Q: How does an antibody grip a site crowded with charges of both signs? The target is a bacterial GIY-YIG nuclease family protein, and the binder is an antibody Fv.

Target sequence: MSWYIYIIRCKDNRLYTGITKDLERRVKEHNSGYGCRFTKYRTPVQLVHSEEVISRPEALKRELEIKSLRRVKKLELIG

Starting design: VH: EVQLVQSGAEVKKPGASVKVSCKASGYTFTNYKMSWVRQAPGQRLEWMGYIFLLSGNAKYNEKFTGRVTITRDTSASTAYMELSSLRSEDTAVYYCAREPRSNPYDYEDYLDYWGQGTLVTVSS VL: DIQMTQSPSSLSASVGDRVTITCRASQDISSYLNWYQQKPGKAPKLLLYYASKLQSGVPSRFSGSGSGTDYTLTISSLQPEDFATYFCQQDYSTSETFGGGTKVEIK

Structure prediction before any mutation:
Amino acid sequence: MSWYIYIIRCKDNRLYTGITKDLERRVKEHNSGYGCRFTKYRTPVQLVHSEEVISRPEALKRELEIKSLRRVKKLELIG
Amino acid sequence: EVQLVQSGAEVKKPGASVKVSCKASGYTFTNYKMSWVRQAPGQRLEWMGYIFLLSGNAKYNEKFTGRVTITRDTSASTAYMELSSLRSEDTAVYYCAREPRSNPYDYEDYLDYWGQGTLVTVSS
Amino acid sequence: DIQMTQSPSSLSASVGDRVTITCRASQDISSYLNWYQQKPGKAPKLLLYYASKLQSGVPSRFSGSGSGTDYTLTISSLQPEDFATYFCQQDYSTSETFGGGTKVEIK
């Protein structure tokens, strides 16, 4: 089954990068305040980028890469 | 000590391809990104692209539009740059260069160690 | 792409002189600017990063300043080994670009 790397934009315009097997479910969890500590008080969030990969190890590698990018370079990725 | 050792000079005809290697030693290869930069005679340095060495994911300068491919072999601690459909204006010295490891507080994308360069000459 | 304009393109100087080289970006690059030294037949060598941070092993006579679009490399007292070409580079965007270089020659 597929894994996704995603970027969400928080209410305060901060960007959060994560991985999931189900994008729709995960965005809903973030918006309900039960996504993670970073997003808990920064809802609503908007999905702004996603990438599909075939495995969790590939998703984790890509998550690390995206997290290493400065905001300006993440925005280039988003468009 | 950090070393980047590149393959030797090459002479190519227009329309051919060239693949330059860059063997790294003295550090943990996959913790870094590797960039490729070229310098034509009397011209400024020109960034060609980089590769995340852990994943193999690469980003390219669109000027080269599908002609450049950057890869690596982690077991050999070696990065590669292949340039296809060579033209005379591709005559240049090609460098590999290491970017330091980034962290959340210090996004360091400068090129701290460079290979010795590989001259590629494209002539009929 | 962000265009990097260096000036002067060359200069002549004597040992002991203060040398100043400028680099202008076509847009604000928020101090994401690096300086390199290149001698004939050699690869570039990193001198400064993030406009003003000195790379390990680089003599303190090299310094950098600037912000926004305008940046300066200064050599406080030129030494014989400093005769070389100097390049700026922005790493603000993924599509990195270099200045045209400044050749520092013996007077």
């Amino acid at each position: 089954m597929s894994w996704y790397i995603y970027i969400i934009r928080c209410k305060d315009n901060r960007l959060y990068t994560g991985i999931t097997k189900d994008l729709e479910r995960r965005v809903k969890e973030h918006n309900s305040g039960y996504g993670c500590r970073f997003t808990k008080y920064r809802t609503p969030v908007q999905l702004v980028h996603s990438e599909e990969v075939i495995s969790r190890p590939e998703a984790l590698k890509r998550e690390l890469e995206i997290k290493s990018l400065r905001r300006v370079k993440k925005l280039e990725l988003i468009g | 000590e950090v070393q980047l050792v590149q393959s030797g000079a090459e002479v190519k005809k227009p329309g051919a391809s060239v693949k330059v290697s860059c063997k790294a030693s003295g550090y943990t290869f996959t913790n870094y990104k590797m960039s490729w930069v070229r310098q034509a005679p009397g011209q400024r340095l020109e960034w060609m692209g980089y590769i995340f060495l852990l994943s193999g994911n690469a980003k390219y300068n669109e000027k080269f539009t599908g002609r450049v491919t950057i890869t690596r072999d982690t077991s050999a601690s070696t990065a590669y740059m292949e340039l296809s459909s060579l033209r005379s204006e591709d005559t240049a010295v090609y460098y590999c260069a290491r970017e330091p490891r980034s962290n959340p507080y210090d996004y360091e994308d400068y090129l701290d160690y460079w290979g010795q360069g590989t001259l590629v000459t494209v002539s009929s | 792409d962000i265009q990097m304009t260096q000036s002067p393109s060359s200069l002549s100087a004597s040992v002991g002189d203060r040398v100043t080289i400028t680099c202008r970006a076509s847009q604000d690059i928020s101090s994401y600017l690096n300086w390199y030294q290149q001698k004939p037949g050699k690869a570039p060598k990193l001198l400064l990063y993030y406009a003003s941070k000195l790379q390990s092993g680089v003599p303190s006579r090299f310094s950098g300043s600037g912000s926004g679009t305008d940046y300066t490399l200064t050599i406080s007292s030129l030494q014989p080994e400093d005769f070389a070409t100097y390049f700026c580079q922005q790493d603000y965007s993924t599509s990195e670009t270099f200045g045209g270089g400044t050749k520092v020659e013996i007077k």

A: It has to accommodate lysines, arginines and glutamates along two helical stretches and the loop between them, which includes target Arg70. Numbering is sequential along each chain, with binder residues marked heavy or light. All structures and binding effects here are computed, not measured. Each variant is compared with the reference, the best design so far.

Q: Heavy Asp109 forms salt bridges with target Arg70 and Lys73. What does Asp109 to Glu do?

A: Computed binding goes down, and the model cannot settle on a placement. The charge is unchanged, so the extra length probably fits poorly.

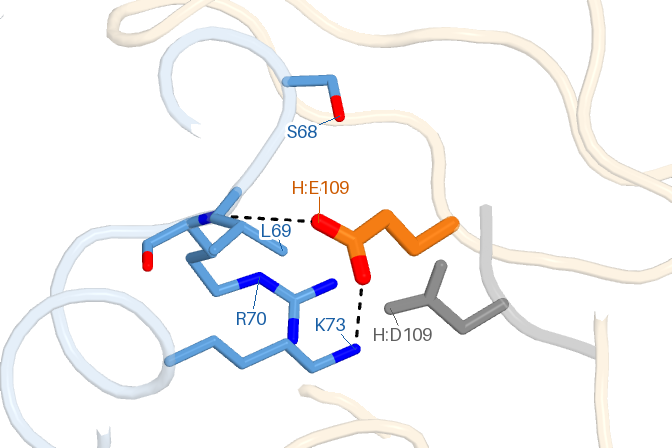
Heavy Asp109 to Glu near target Arg70 and Lys73, with the old side chain gray, the new one orange and target residues blue. Throughout, dashed lines are the polar contacts of just the one model drawn; the description keeps to bonds found in a majority of the models.

Q: Light Ser93 only grazes target Lys73 and Glu76. What about Ser93 to Gln?

A: Predicted binding stays about level. Gln brushes those residues and target Val72, apparently gaining no real grip. Elsewhere, heavy Tyr107 loses contact with target Leu69, and light Asp91 loses its salt bridge to Arg70.

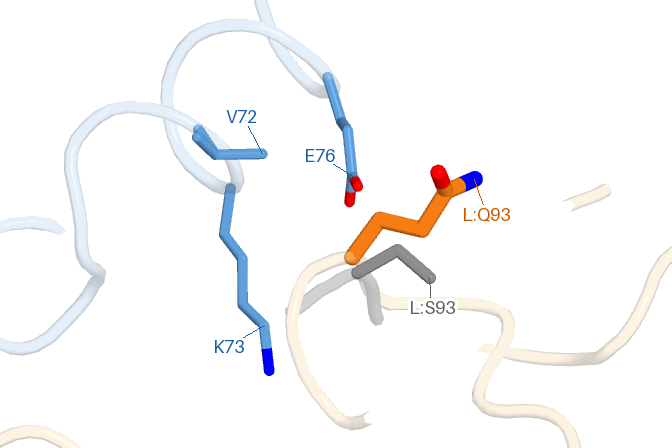
Light Ser93 to Gln, with target Val72, Lys73 and Glu76.

Q: Light Thr94 hydrogen-bonds to target Glu76 through both backbone and side chain. And Thr94 to Pro?

A: That is predicted to impair binding severely, leaving no reliable pose. Proline has neither a backbone NH nor a hydroxyl, so it likely cannot hold the glutamate.

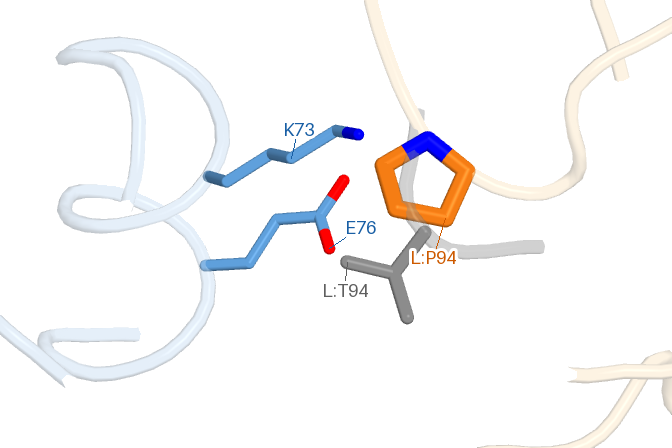
Light Thr94 to Pro, with target Lys73 and Glu76.

Q: Back at light Ser93, with its faint touch on target Lys73 and Glu76, how does Ser93 to Asp fare?

A: It is expected to be a weaker binder. Its placement is uncertain, but repulsion from Glu76 is a plausible cause.

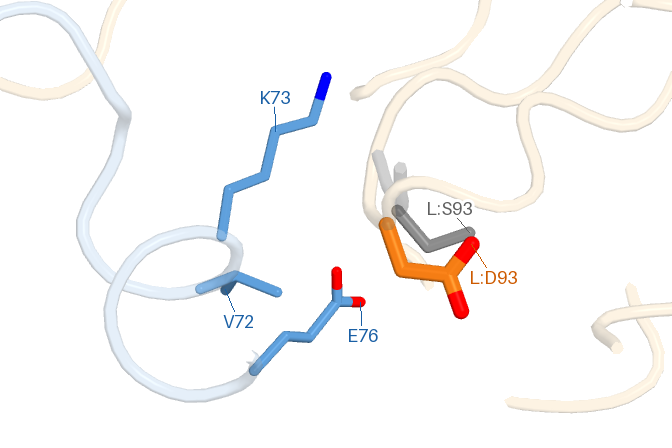
Light Ser93 to Asp, with target Val72, Lys73 and Glu76.

Q: And light Ser93 to Met, at that same loose contact?

A: Computed binding goes up, making this the reference. Met lies against target Glu76, although heavy Leu54 eases away from target Lys61. A long, flexible side chain probably covers surface that serine cannot reach.

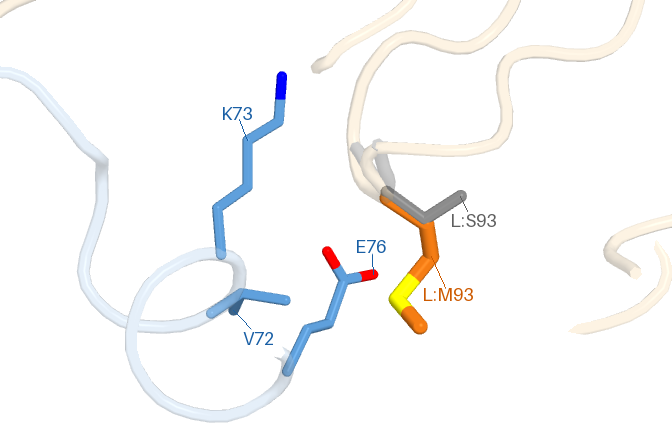
Light Ser93 to Met, with target Val72, Lys73 and Glu76.

Q: What if light Thr94, the hydrogen-bond partner of target Glu76, goes to Asp?

A: The variant is far less likely to bind, by the model, and no dependable pose emerges. Asp keeps the backbone NH but presumably sets a carboxylate against another. Like proline, it removes the hydroxyl.

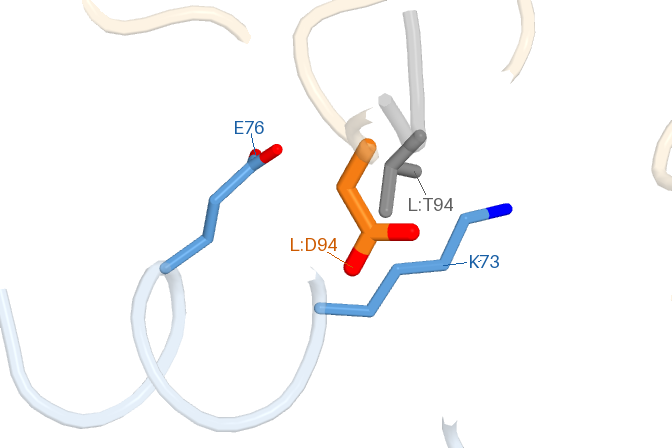
Light Thr94 to Asp, with target Lys73 and Glu76.

Q: Heavy Tyr107 rests against target Arg70. What follows from Tyr107 to Ser?

A: Computed binding hardly moves. Ser still contacts Arg70, hydrogen-bonds to it through the binder backbone, and bonds to the backbone of target Ser68. Heavy Leu54 also returns to Lys61. These contacts may offset the lost ring, but the reference keeps Tyr.

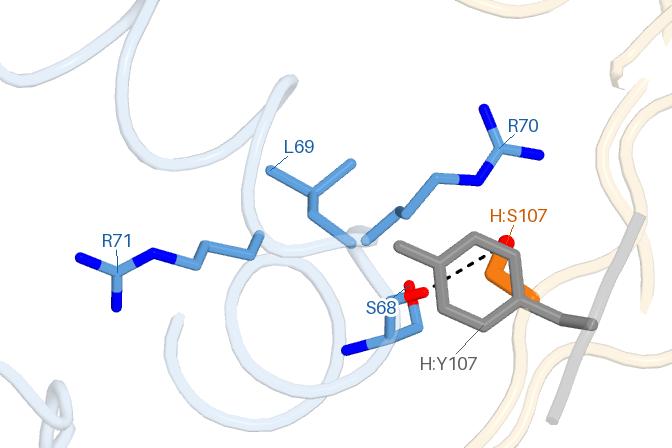
Heavy Tyr107 to Ser, with target Ser68, Leu69, Arg70 and Arg71.

Q: Heavy Phe52 lies against target Glu65. How about Phe52 to Val?

A: A much weaker binder is expected, with no trustworthy placement. Valine is still hydrophobic, but probably too short to cover the helix as the ring does.

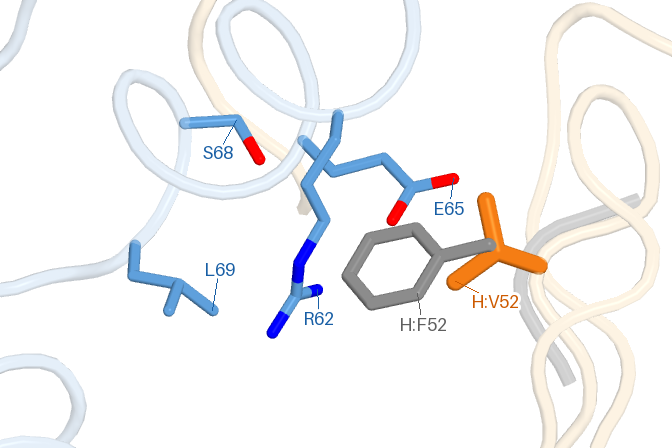
Heavy Phe52 to Val, with target Arg62, Glu65, Ser68 and Leu69.

Q: In the reference, heavy Leu54 just skims target Lys61. What does Leu54 to Ala do?

A: It is predicted to leave binding much the same. Ala sits at the fringe of Lys61 and Glu65, and heavy Ser55 gains a backbone hydrogen bond to Glu65. Leucine's bulk seems to contribute little in this design.

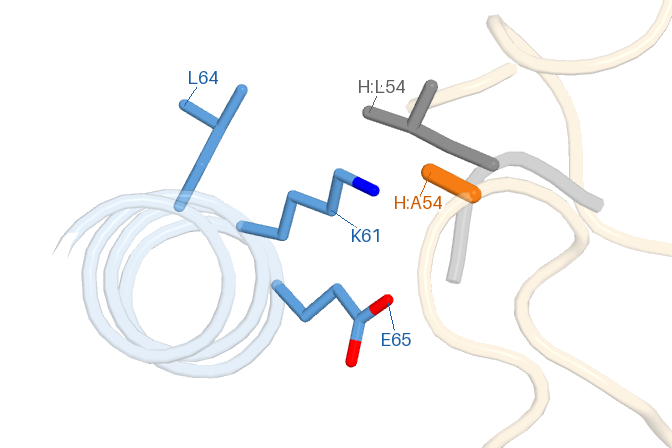
Heavy Leu54 to Ala, with target Lys61, Leu64 and Glu65.

Q: Light Tyr92 touches target Val72 and makes a backbone hydrogen bond to Arg70. And Tyr92 to Ile?

A: This swap is predicted to impair binding. Ile keeps the Val72 contact, but the bond to Arg70 disappears. Branching close to the backbone may shift the loop out of position.

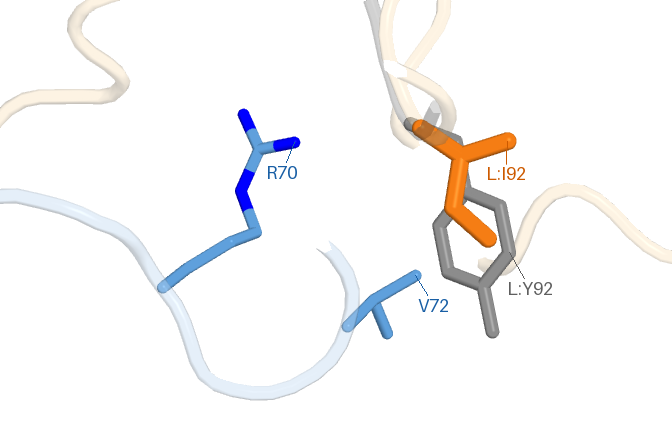
Light Tyr92 to Ile, with target Arg70 and Val72.

Q: Returning to heavy Phe52, against target Glu65, what of Phe52 to Trp?

A: It is about as likely to bind as the reference, by the model. Trp covers Glu65 too, and heavy Leu54 settles onto Lys61. The larger ring appears to do the same job, so Phe stays.

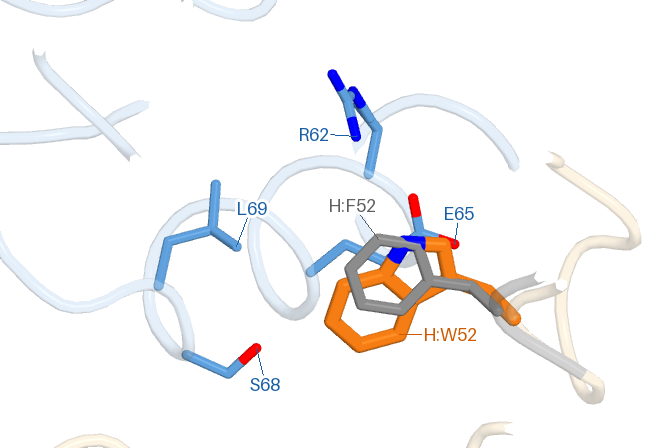
Heavy Phe52 to Trp, with target Arg62, Glu65, Ser68 and Leu69.

Q: And heavy Phe52 to Asn, facing that same glutamate?

A: Computed binding goes down sharply, and the pose becomes uncertain. Asn could in principle hydrogen-bond to a glutamate, but the Val, Trp and Asn results together suggest that this position needs a broad aromatic face.

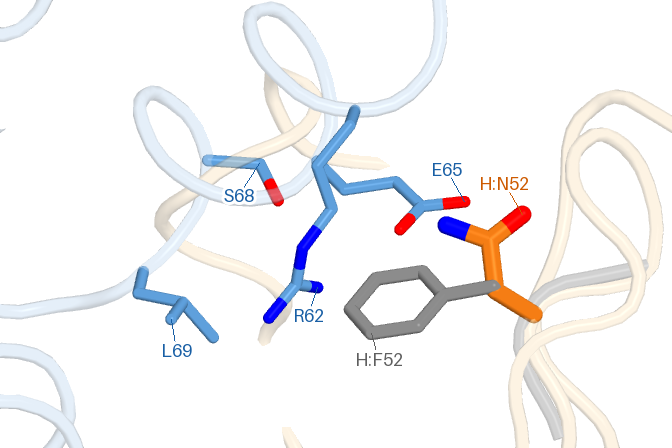
Heavy Phe52 to Asn, laid onto the earlier design's pose, with target Arg62, Glu65, Ser68 and Leu69.

Q: Heavy Ser55 hydrogen-bonds to target Glu65. What happens with Ser55 to Gly?

A: The swap is predicted to improve binding, and joins light Met93 in the reference. Gly bonds to Glu65 through its backbone, while heavy Leu54 meets Lys61 and heavy Asn57 meets Arg62. Glycine's flexibility may let the loop nestle against the helix.

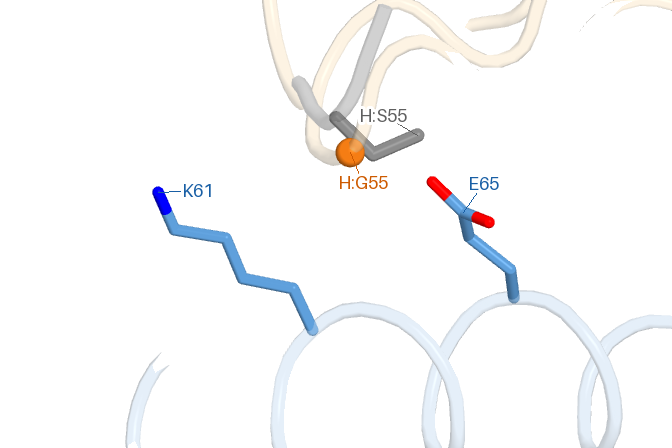
Heavy Ser55 to Gly, with target Lys61 and Glu65.

Q: Heavy Asp109 still pairs with target Arg70 and Lys73. How does Asp109 to Leu compare?

A: It is less likely to bind, by the model. Leu leans on Lys73 but cannot form salt bridges. Since Glu also falls short, both the charge and the short reach of Asp probably matter.

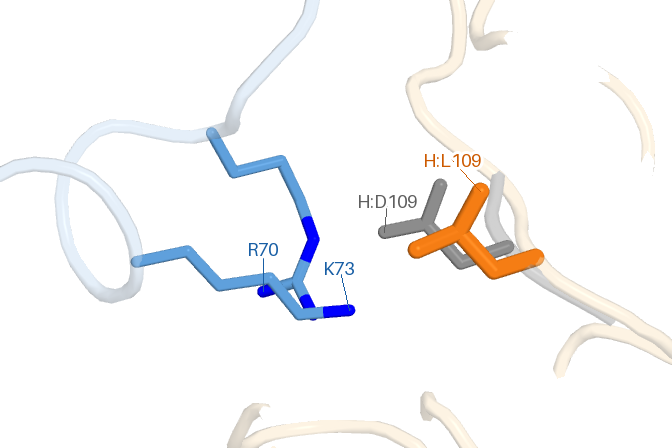
Heavy Asp109 to Leu, with target Arg70 and Lys73.

Q: Heavy Asn103 has only a glancing contact with target Ser68. What about Asn103 to Pro?

A: Computed binding is essentially unchanged. Pro makes no lasting contact with the target, and heavy Tyr107 comes off Arg70. The position seems peripheral, and Asn stays.

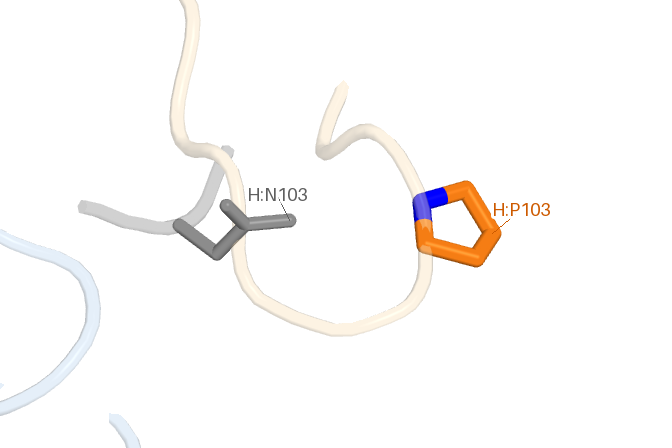
Heavy Asn103 to Pro, with the old binder laid onto the new pose and no target residue close enough to draw.

Q: Light Asp91 makes backbone hydrogen bonds to target Arg70 and Lys73, plus a salt bridge to Arg70. What does Asp91 to Trp do?

A: It is expected to be a far weaker binder, and the model finds no convincing pose. The bulky ring probably crowds this close polar network.

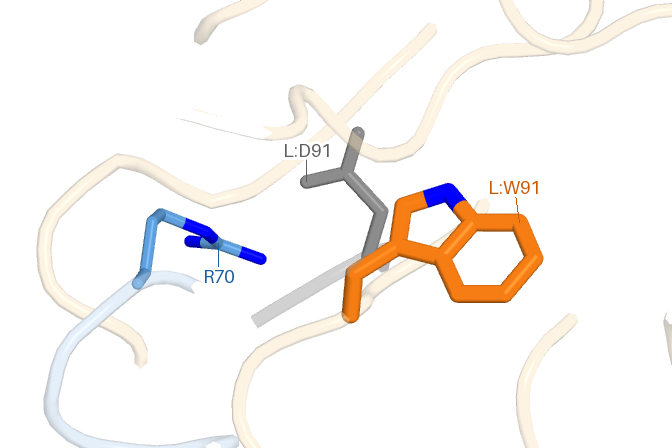
Light Asp91 to Trp, laid onto the earlier design's pose, with target Arg70.

Q: Light Met93 lies along target Glu76. And Met93 to Arg?

A: Predicted binding holds roughly steady, so Met remains. Arg touches target Val72 and forms a salt bridge with Glu76. Either long side chain seems to serve, perhaps because the cost of pulling charges out of water offsets the new bridge.

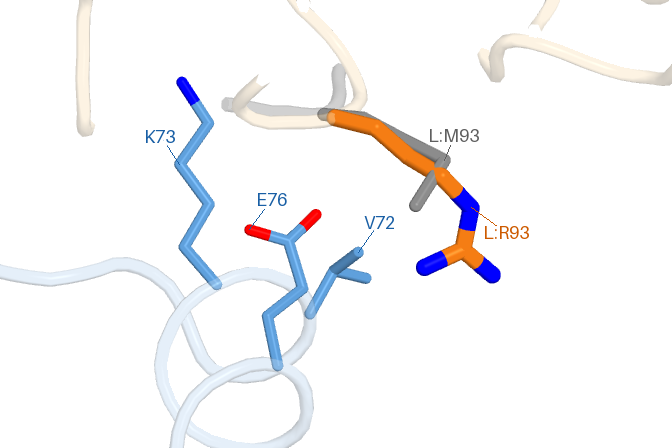
Light Met93 to Arg, with target Val72, Lys73 and Glu76.

Q: What about light Asp91 to Asn, where Asp has its backbone bonds to target Arg70 and Lys73 and its bridge to Arg70?

A: Computed binding goes up greatly, and this becomes the reference. Asn gives up the salt bridge, keeps the backbone bonds and adds a side-chain hydrogen bond to Lys73. Elsewhere, heavy Leu54 reaches target Leu64 and the heavy Gly56 backbone bonds to Glu65, though heavy Tyr107 leaves Arg70 and heavy Lys59 nears the like-charged Arg62. A neutral amide of similar size may be easier to bury, but the contacts alone do not explain so large a gain.

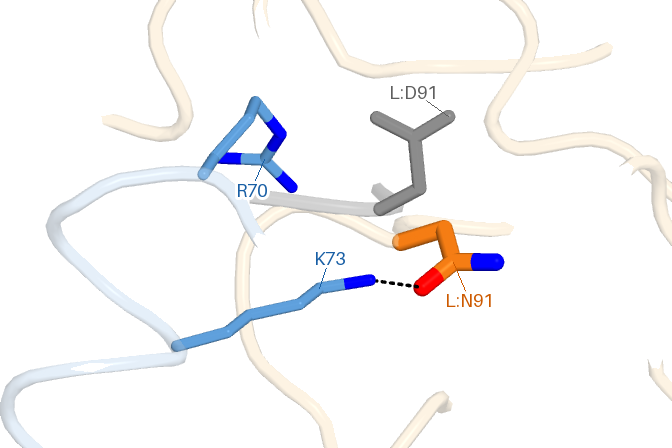
Light Asp91 to Asn, with target Arg70 and Lys73.

Q: Which design comes out best overall?

A: The one combining light Ser93 to Met, heavy Ser55 to Gly and light Asp91 to Asn. It is expected to be a much stronger binder than the start, and its interface is predicted with confidence.

Final design: VH: EVQLVQSGAEVKKPGASVKVSCKASGYTFTNYKMSWVRQAPGQRLEWMGYIFLLGGNAKYNEKFTGRVTITRDTSASTAYMELSSLRSEDTAVYYCAREPRSNPYDYEDYLDYWGQGTLVTVSS VL: DIQMTQSPSSLSASVGDRVTITCRASQDISSYLNWYQQKPGKAPKLLLYYASKLQSGVPSRFSGSGSGTDYTLTISSLQPEDFATYFCQQNYMTSETFGGGTKVEIK

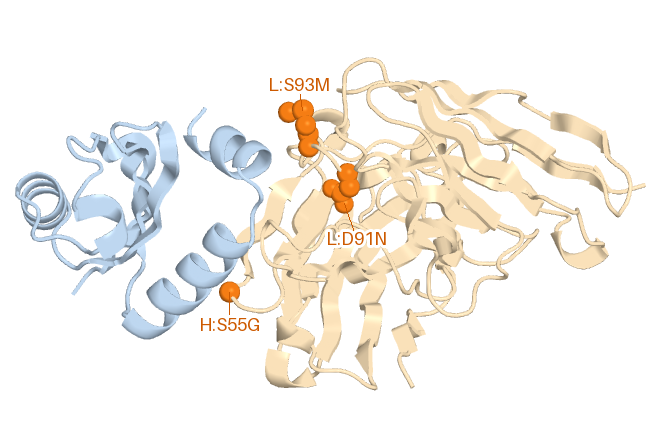
The whole final complex, with the target pale blue, the binder pale orange and side chains that differ from the start as orange spheres.

Q: What does this target want from a binder?

A: Around target Arg70 and Lys73, the predictions favor a short acid at heavy 109 and a compact, neutral amide at light 91, with Tyr at light 92 bonding to Arg70 through its backbone and touching Val72. At target Glu76, they favor Thr at light 94 and a long side chain, Met or Arg, at light 93. At target Glu65, they favor an aromatic ring at heavy 52 and Gly at heavy 55, where the backbone supplies the hydrogen bond. Heavy 54, 103 and 107 tolerate the swaps tried.

The predictions argue against acids at light 93 or 94, proline at light 94, Ile at light 92, a bulky ring at light 91, small side chains at heavy 52, and lengthening or removing the acid at heavy 109. Even on this highly charged site, they favor shape and well-placed hydrogen bonds at least as much as opposite charge.